# Fitting a minibinder to an oily, basic surface of UDP-2,3-diacylglucosamine hydrolase

This site on UDP-2,3-diacylglucosamine hydrolase mixes two kinds of chemistry. Its helices expose aromatic and aliphatic side chains among lysines and arginines, so a partner has to cover an oily surface while accommodating the positive charges beside it.

Target sequence: MKHSYFISDLHLSETQPELTALFVDFMQNLAPQAERLYILGDLFDFWIGDDEQSALIQQVKDLIKFVSDQGVQCYFQHGNRDFLIGERFSKETGAQLLPDYQLITLYDKKILLCHGDTLCIDDEAYQQFRRRVHQKWLQRLFLCLPLKVRVIIAEKIRAKSNQDKQAKSQEIMDVNQAFTAEKVQEFGVNLLIHGHTHREAIHQQEEFTRIVLGDWRKNYASILKMDESGEFGFIKD

Starting minibinder: MTDAEKVFAGVQKFASPRHRRRARREMRRTGGKLDSFAEFVELFRGLTDEELADVLYWLMVSR

Backbone model:
Amino acid sequence: MKHSYFISDLHLSETQPELTALFVDFMQNLAPQAERLYILGDLFDFWIGDDEQSALIQQVKDLIKFVSDQGVQCYFQHGNRDFLIGERFSKETGAQLLPDYQLITLYDKKILLCHGDTLCIDDEAYQQFRRRVHQKWLQRLFLCLPLKVRVIIAEKIRAKSNQDKQAKSQEIMDVNQAFTAEKVQEFGVNLLIHGHTHREAIHQQEEFTRIVLGDWRKNYASILKMDESGEFGFIKD
Amino acid sequence: MTDAEKVFAGVQKFASPRHRRRARREMRRTGGKLDSFAEFVELFRGLTDEELADVLYWLMVSR
């Protein structure tokens, strides 16, 4: 039976090898059997450019390339941590880059895909930061910097983000329900899959179903499976 | 503020006196109109790694 997987918010880093081990297991034992694999952002804890090299980055790219080579259609949508993933990563892995909002048809369902950060419109500080860092001229300036300078900037941003989160309520950091409904209606679908908020759930809302991908944690990989019959659910061991 | 004015302000805030003067000359020479990426990069010439990081961080998160 044909099936596909959706994951996001792995936040892979060298400081959490247990998450990398979960990814290796998934990419070696489950992903190669899928028709499609969708990675809806925040695969990495922080991405500073396609020219960064590390054992972790190479291992992740090799795993995605392996899965792509098995005939799986791999897709990557940018998250708020790895939005600088670009064409070199795409070429080296075979993963296709998706825009911020992607309408797909899969198993006779029309599905809207996004990372989820753009739905959090009540977090005005984040939305302003996002608008600034998504400016192409600023990204081009950043990517011209030596890697060591980019690391300094990334650490400053990480520290600021942690400080800001201590001052914010969970309500402000969640998706805005009215805006989300408007987006779903704009694309004419009744199924939305997104990540970012980390609260794994399937919400049956009035006009549509909203599936939230969870974050990956020690001993838990949040993996949504959809099969050709149109059934879907999170994998339980 | 324009993108050029934002970059210039960052250089004035974080760079050495010599580099601040150089950036002022570049802004006068271009009339405050930086039309190419190379002209943006010219405002950063000679800055230290910490100065560059401070300017870029300020451009991303200040305001």

All structures and outcomes here are computational predictions, assessed at the interface rather than measured. The binder has 63 residues, so every higher residue number belongs to the target. Each round modifies the working design, meaning the best variant so far, and is compared with it.

## The W137 ring and the C144 patch

Round 1 makes the substitution D3P in binder helix 1, where the aspartate touches target W137 and hydrogen-bonds to it. The prediction is enhanced binding, and P3 is kept. Proline gives up the hydrogen bond but stays against the tryptophan, and binder K6 joins it. Nonpolar cover for the indole may be worth more than an exposed polar bond.

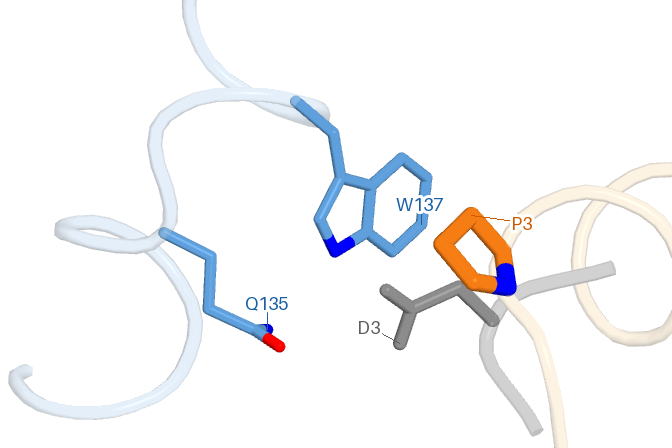
D3P near target Q135 and W137, with the old side chain in gray, the new one in orange and target residues in blue. Dashes in these pictures mark polar contacts in a single prediction; only those that persist from model to model count as bonds in the text.

Round 2 tries F37P in helix 3, where the phenylalanine lies against L141 and C144. This is expected to strengthen the complex, so P37 carries forward. Proline touches R140, L141 and C144, while binder L52 reaches V149 and Y57 reaches K160. A compact, rigid residue probably lets the helices settle more closely.

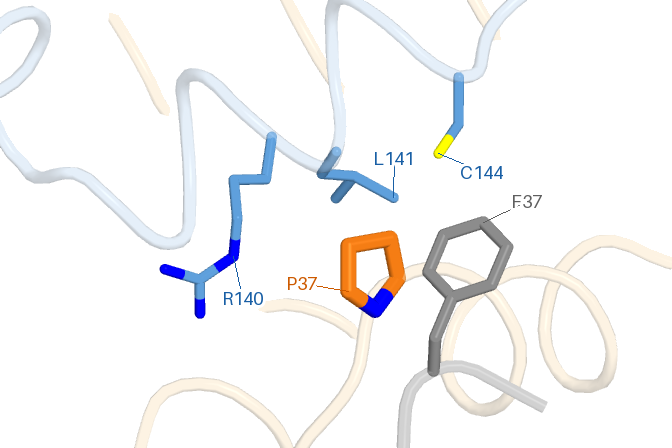
F37P beside target R140, L141 and C144.

## The binder's tail and the patch around L141

Round 3 tests R63L at the binder's C terminus, where the arginine only grazes R132. Affinity is predicted to be about the same, and the working design stands. Leucine is just as peripheral, which may be why removing a like charge brings no clear benefit.

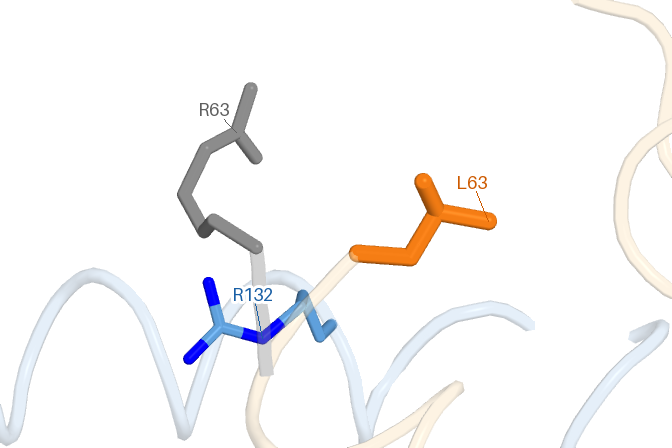
R63L near target R132.

Round 4 introduces P37Y, replacing the proline that meets R140, L141 and C144. The computed result is reduced binding, so proline stays. Tyrosine hydrogen-bonds to the L141 backbone but loses R140, and binder F40 and Y57 lose L141 and K160 respectively. The new bond apparently cannot pay for accommodating the larger ring.

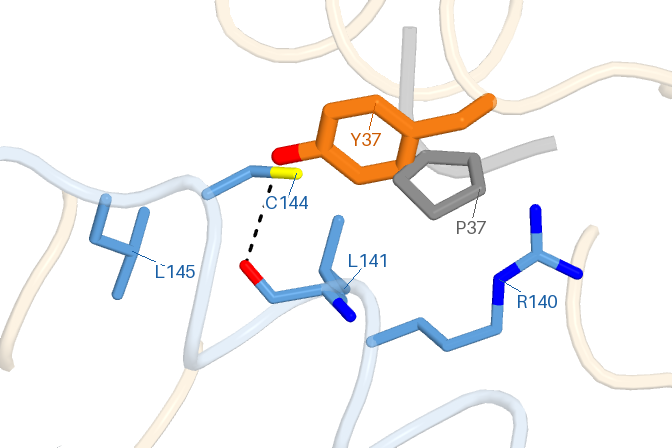
P37Y with target R140, L141, C144 and L145.

## The aromatic contacts and their neighbours

Round 5 combines P3W, at the proline resting on W137, with S62W, at a serine on the fringe of R132. The pair is expected to weaken the complex greatly and is dropped. W3 hydrogen-bonds to Q135 and touches W137 and L138, but binder K6 and V7 come off W137. Crowding there is plausible, although either tryptophan could be responsible.

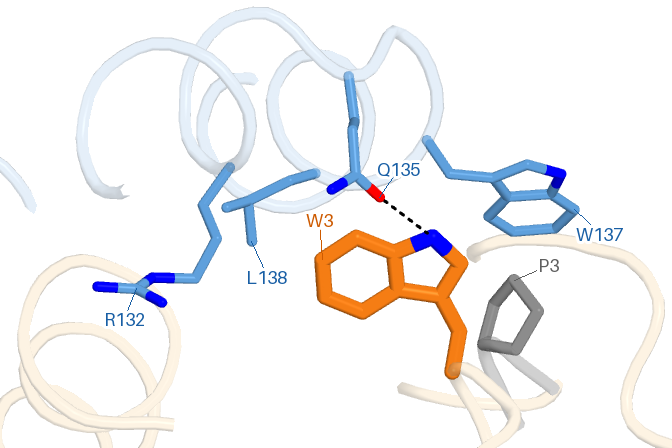
P3W among target R132, Q135, W137 and L138.

Round 6 pairs Y57F with R63L. The helix 4 tyrosine lies along K156, I157 and K160, while the arginine skims R132. Predicted affinity is roughly preserved, and neither change is adopted. Phenylalanine keeps the same partners, suggesting that the ring does the work and the hydroxyl adds little.

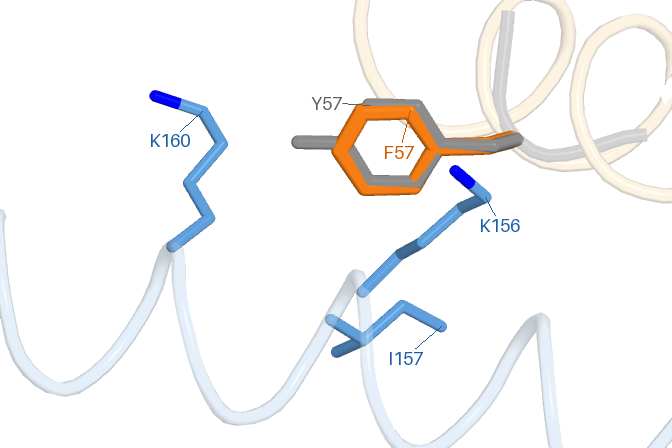
Y57F against target K156, I157 and K160.

Round 7 makes F44I in helix 3, where the ring leans on L141. Modelled binding falls, so F44 stays. Isoleucine hardly reaches L141, and binder P37 loses R140, L141 and C144. The phenylalanine's reach seems to help seat this whole helix.

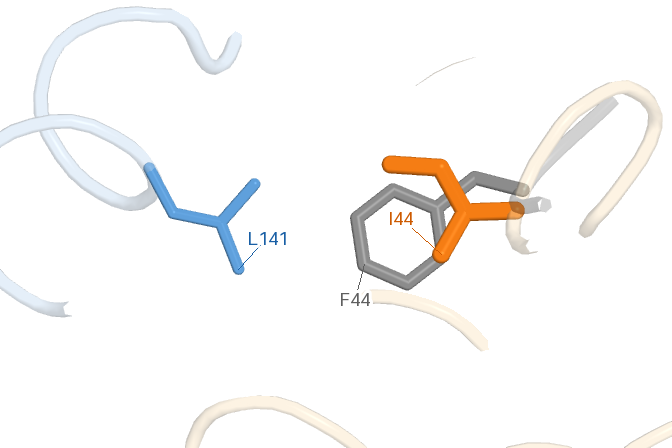
F44I beside target L141.

Round 8 tries P37L with R63L, changing the proline on R140, L141 and C144 and the arginine near R132. A weaker complex is expected, and both are set aside. Like tyrosine, L37 misses R140, and the F40 contact with L141 and the Y57 contact with K160 disappear. Since R63L alone is neutral, losing proline is the likely cause.

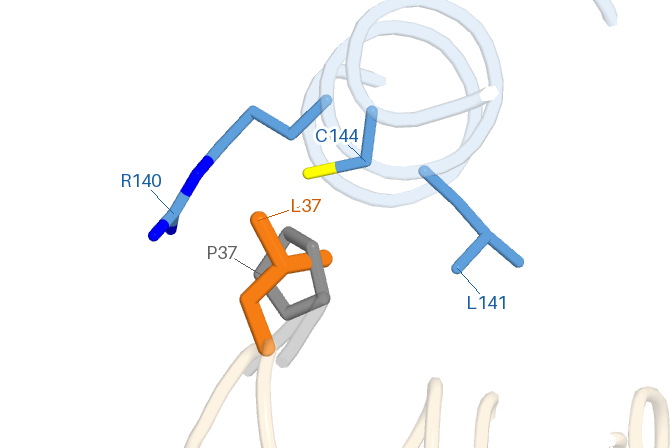
P37L with target R140, L141 and C144.

## The face of helix 4

Round 9 combines L56R and R63E. The leucine sits among L141, L145 and I153, and the terminal arginine brushes R132. Affinity is predicted to drop sharply, and the pair is rejected. The binder can no longer be placed reliably, so its new contacts are unknown. Burying a charge at position 56 is the natural suspect, though this round does not isolate it.

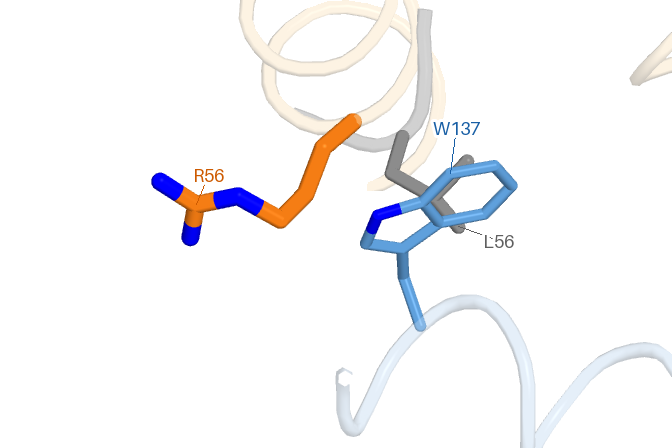
L56R with target W137, the old binder superimposed on the new pose.

Round 10 makes A53I and M60E. The alanine faces I152, and the methionine nestles among V133, L138, F142 and I153. The prediction is greatly reduced binding, so neither is kept. Again the binding geometry is too uncertain to interpret. A carboxylate stripped of water in an oily pocket, extra bulk at position 53, or both could explain it.

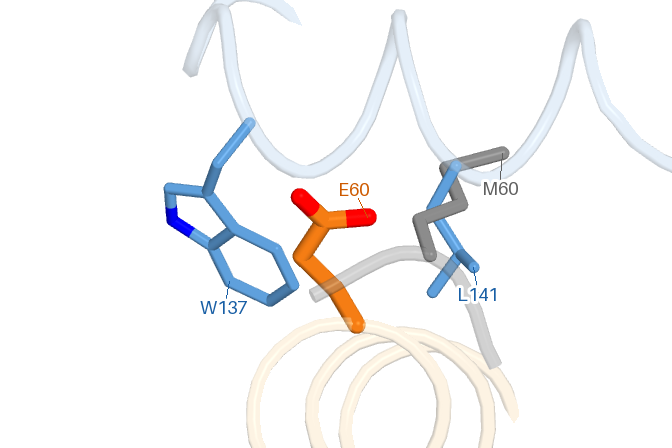
M60E with target W137 and L141, the old binder superimposed on the new pose.

Round 11 changes only the alanine facing I152, with A53Y. This is expected to weaken the complex severely, and alanine stays. Tyrosine meets I153 and K156 instead, while binder D49 loses its salt bridge to K148. The helices probably approach too closely here to admit a ring without shifting.

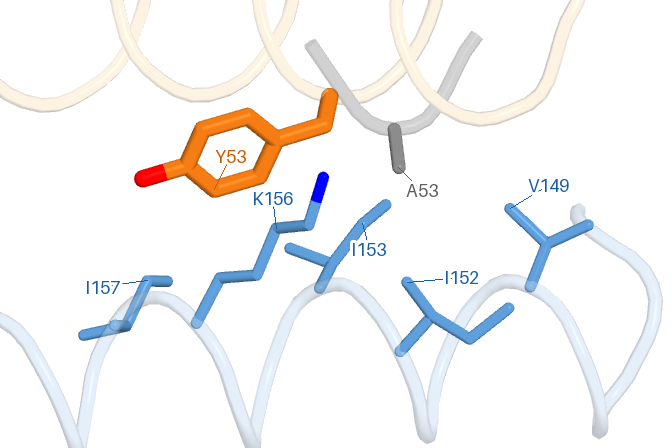
A53Y among target V149, I152, I153, K156 and I157.

Round 12 combines L52I, at a leucine touching L145 and V149, with R63L beside R132. Affinity is predicted to improve, and both enter the working design. Isoleucine keeps the same partners, while binder F44 gains L145 and P37 loses L141. R63L alone is neutral on the same background, which points to L52I, perhaps because its branching fits this surface better.

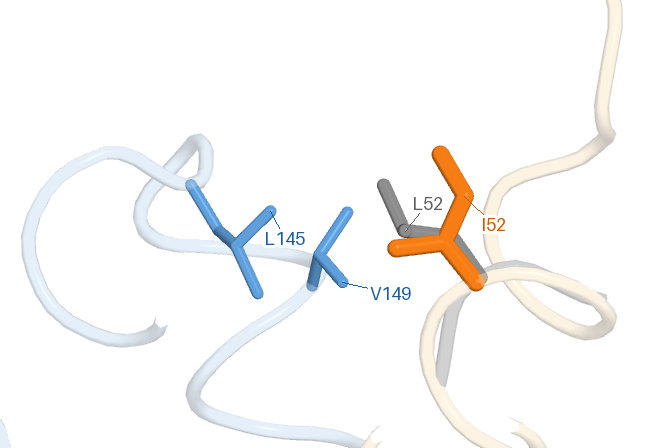
L52I against target L145 and V149.

## Around W137, F142 and I157

Round 13 tests K6Y, where the binder's lysine lies against W137. Computed binding is essentially unchanged, and K6 stays. Tyrosine also covers W137, but binder F40 and L59 lose touch with it. Gains near the tail, including a backbone hydrogen bond between L63 and R132, may offset that loss.

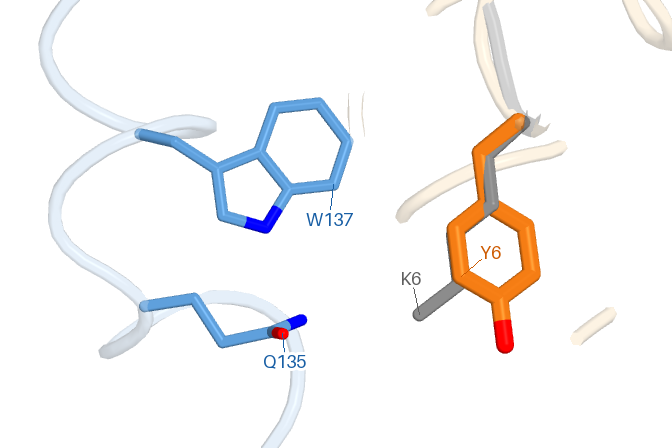
K6Y near target Q135 and W137.

Round 14 makes P3D and M60I, replacing the proline on W137 and the methionine now touching V133, F142 and I153. The complex is expected to weaken, so both are discarded. D3 regains its hydrogen bond as K6 leaves W137. I60 touches F129 and V133 and makes a backbone hydrogen bond with R132, but misses F142 and I153. Undoing round 1 probably costs something, and the shorter reach at position 60 may too.

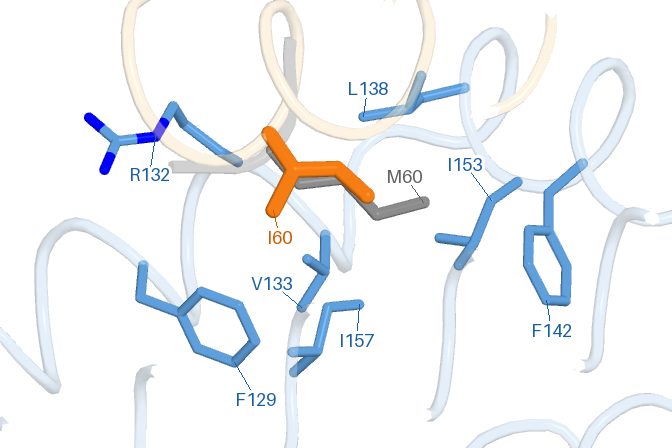
M60I among target residues including F129, R132, V133, F142 and I153.

Round 15 pairs K6W, at the lysine on W137, with Y57L, at the ring spanning K156, I157 and K160. Predicted affinity slips slightly, and the working design stands. W6 keeps W137, L57 exchanges K160 for I153, and binder F40 loses W137 and L141. The contacts do not reveal which substitution is responsible.

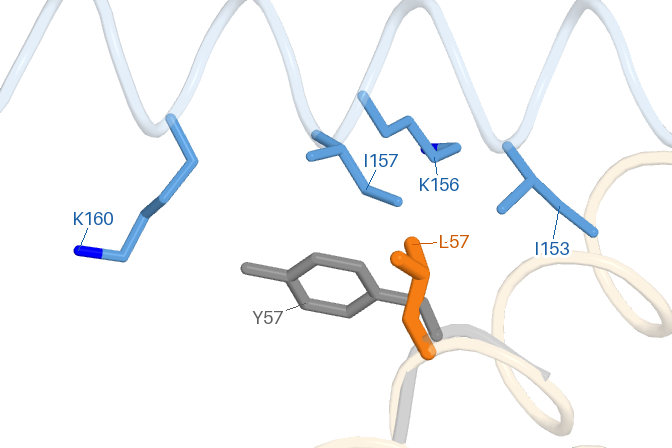
Y57L beside target I153, K156, I157 and K160.

## Helix 3 against L141 and L145

Round 16 makes V41M and S62E. The valine scarcely reaches L141 and C144, and the serine is similarly marginal to R132. The prediction is slightly enhanced binding, and both are kept. Methionine extends onto L141 and L145, plausibly filling a gap. Glutamate forms no salt bridge, though its charge may suit the basic surroundings, and the two contributions cannot be separated.

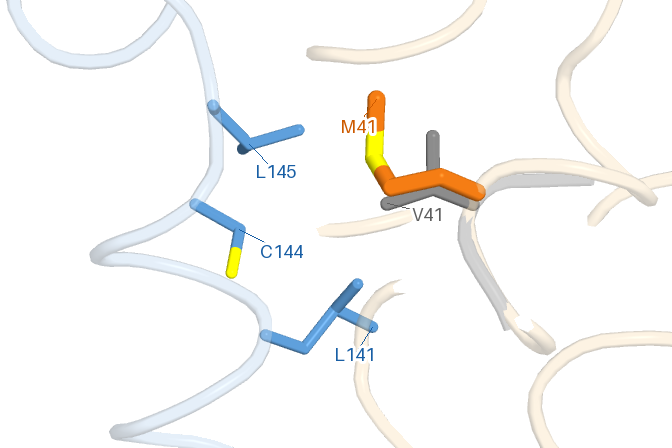
V41M with target L141, C144 and L145.

## The whole interface

The best design comes from round 16 and carries D3P, F37P, V41M, L52I, S62E and R63L. It is predicted to bind far better than the start, with a confidently modelled interface.

Final sequence: MTPAEKVFAGVQKFASPRHRRRARREMRRTGGKLDSPAEFMELFRGLTDEEIADVLYWLMVEL

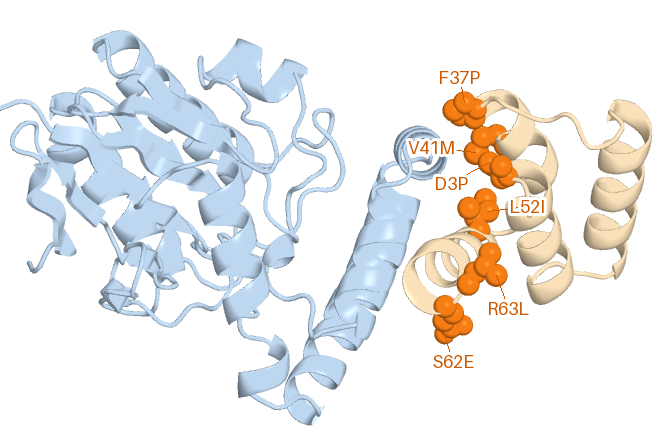
The final complex, with the target in pale blue, the binder in pale orange and side chains that differ from the start as orange spheres.

The predictions favor a continuous nonpolar face. Binder F40, M41, F44, I52 and L56 cover the target's L141 and L145 region, while M60 reaches toward V133, L138 and F142. Proline is the preferred residue among those tried at positions 3 and 37, a small side chain suits position 53, and either tyrosine or phenylalanine serves at 57. At the rim, binder D49 pairs with K148, and E50 and D54 with K156, although no round varies these acids.

The predictions argue against bulk at positions 37 and 53 and against shortening F44. Less directly, since the evidence comes from paired substitutions, they disfavor charges at 56 and 60. An extra hydrogen bond appears to be a poor trade when it disturbs neighbouring packing, and the favored arrangement is close-fitting hydrophobic side chains in the middle with acids at the basic edge.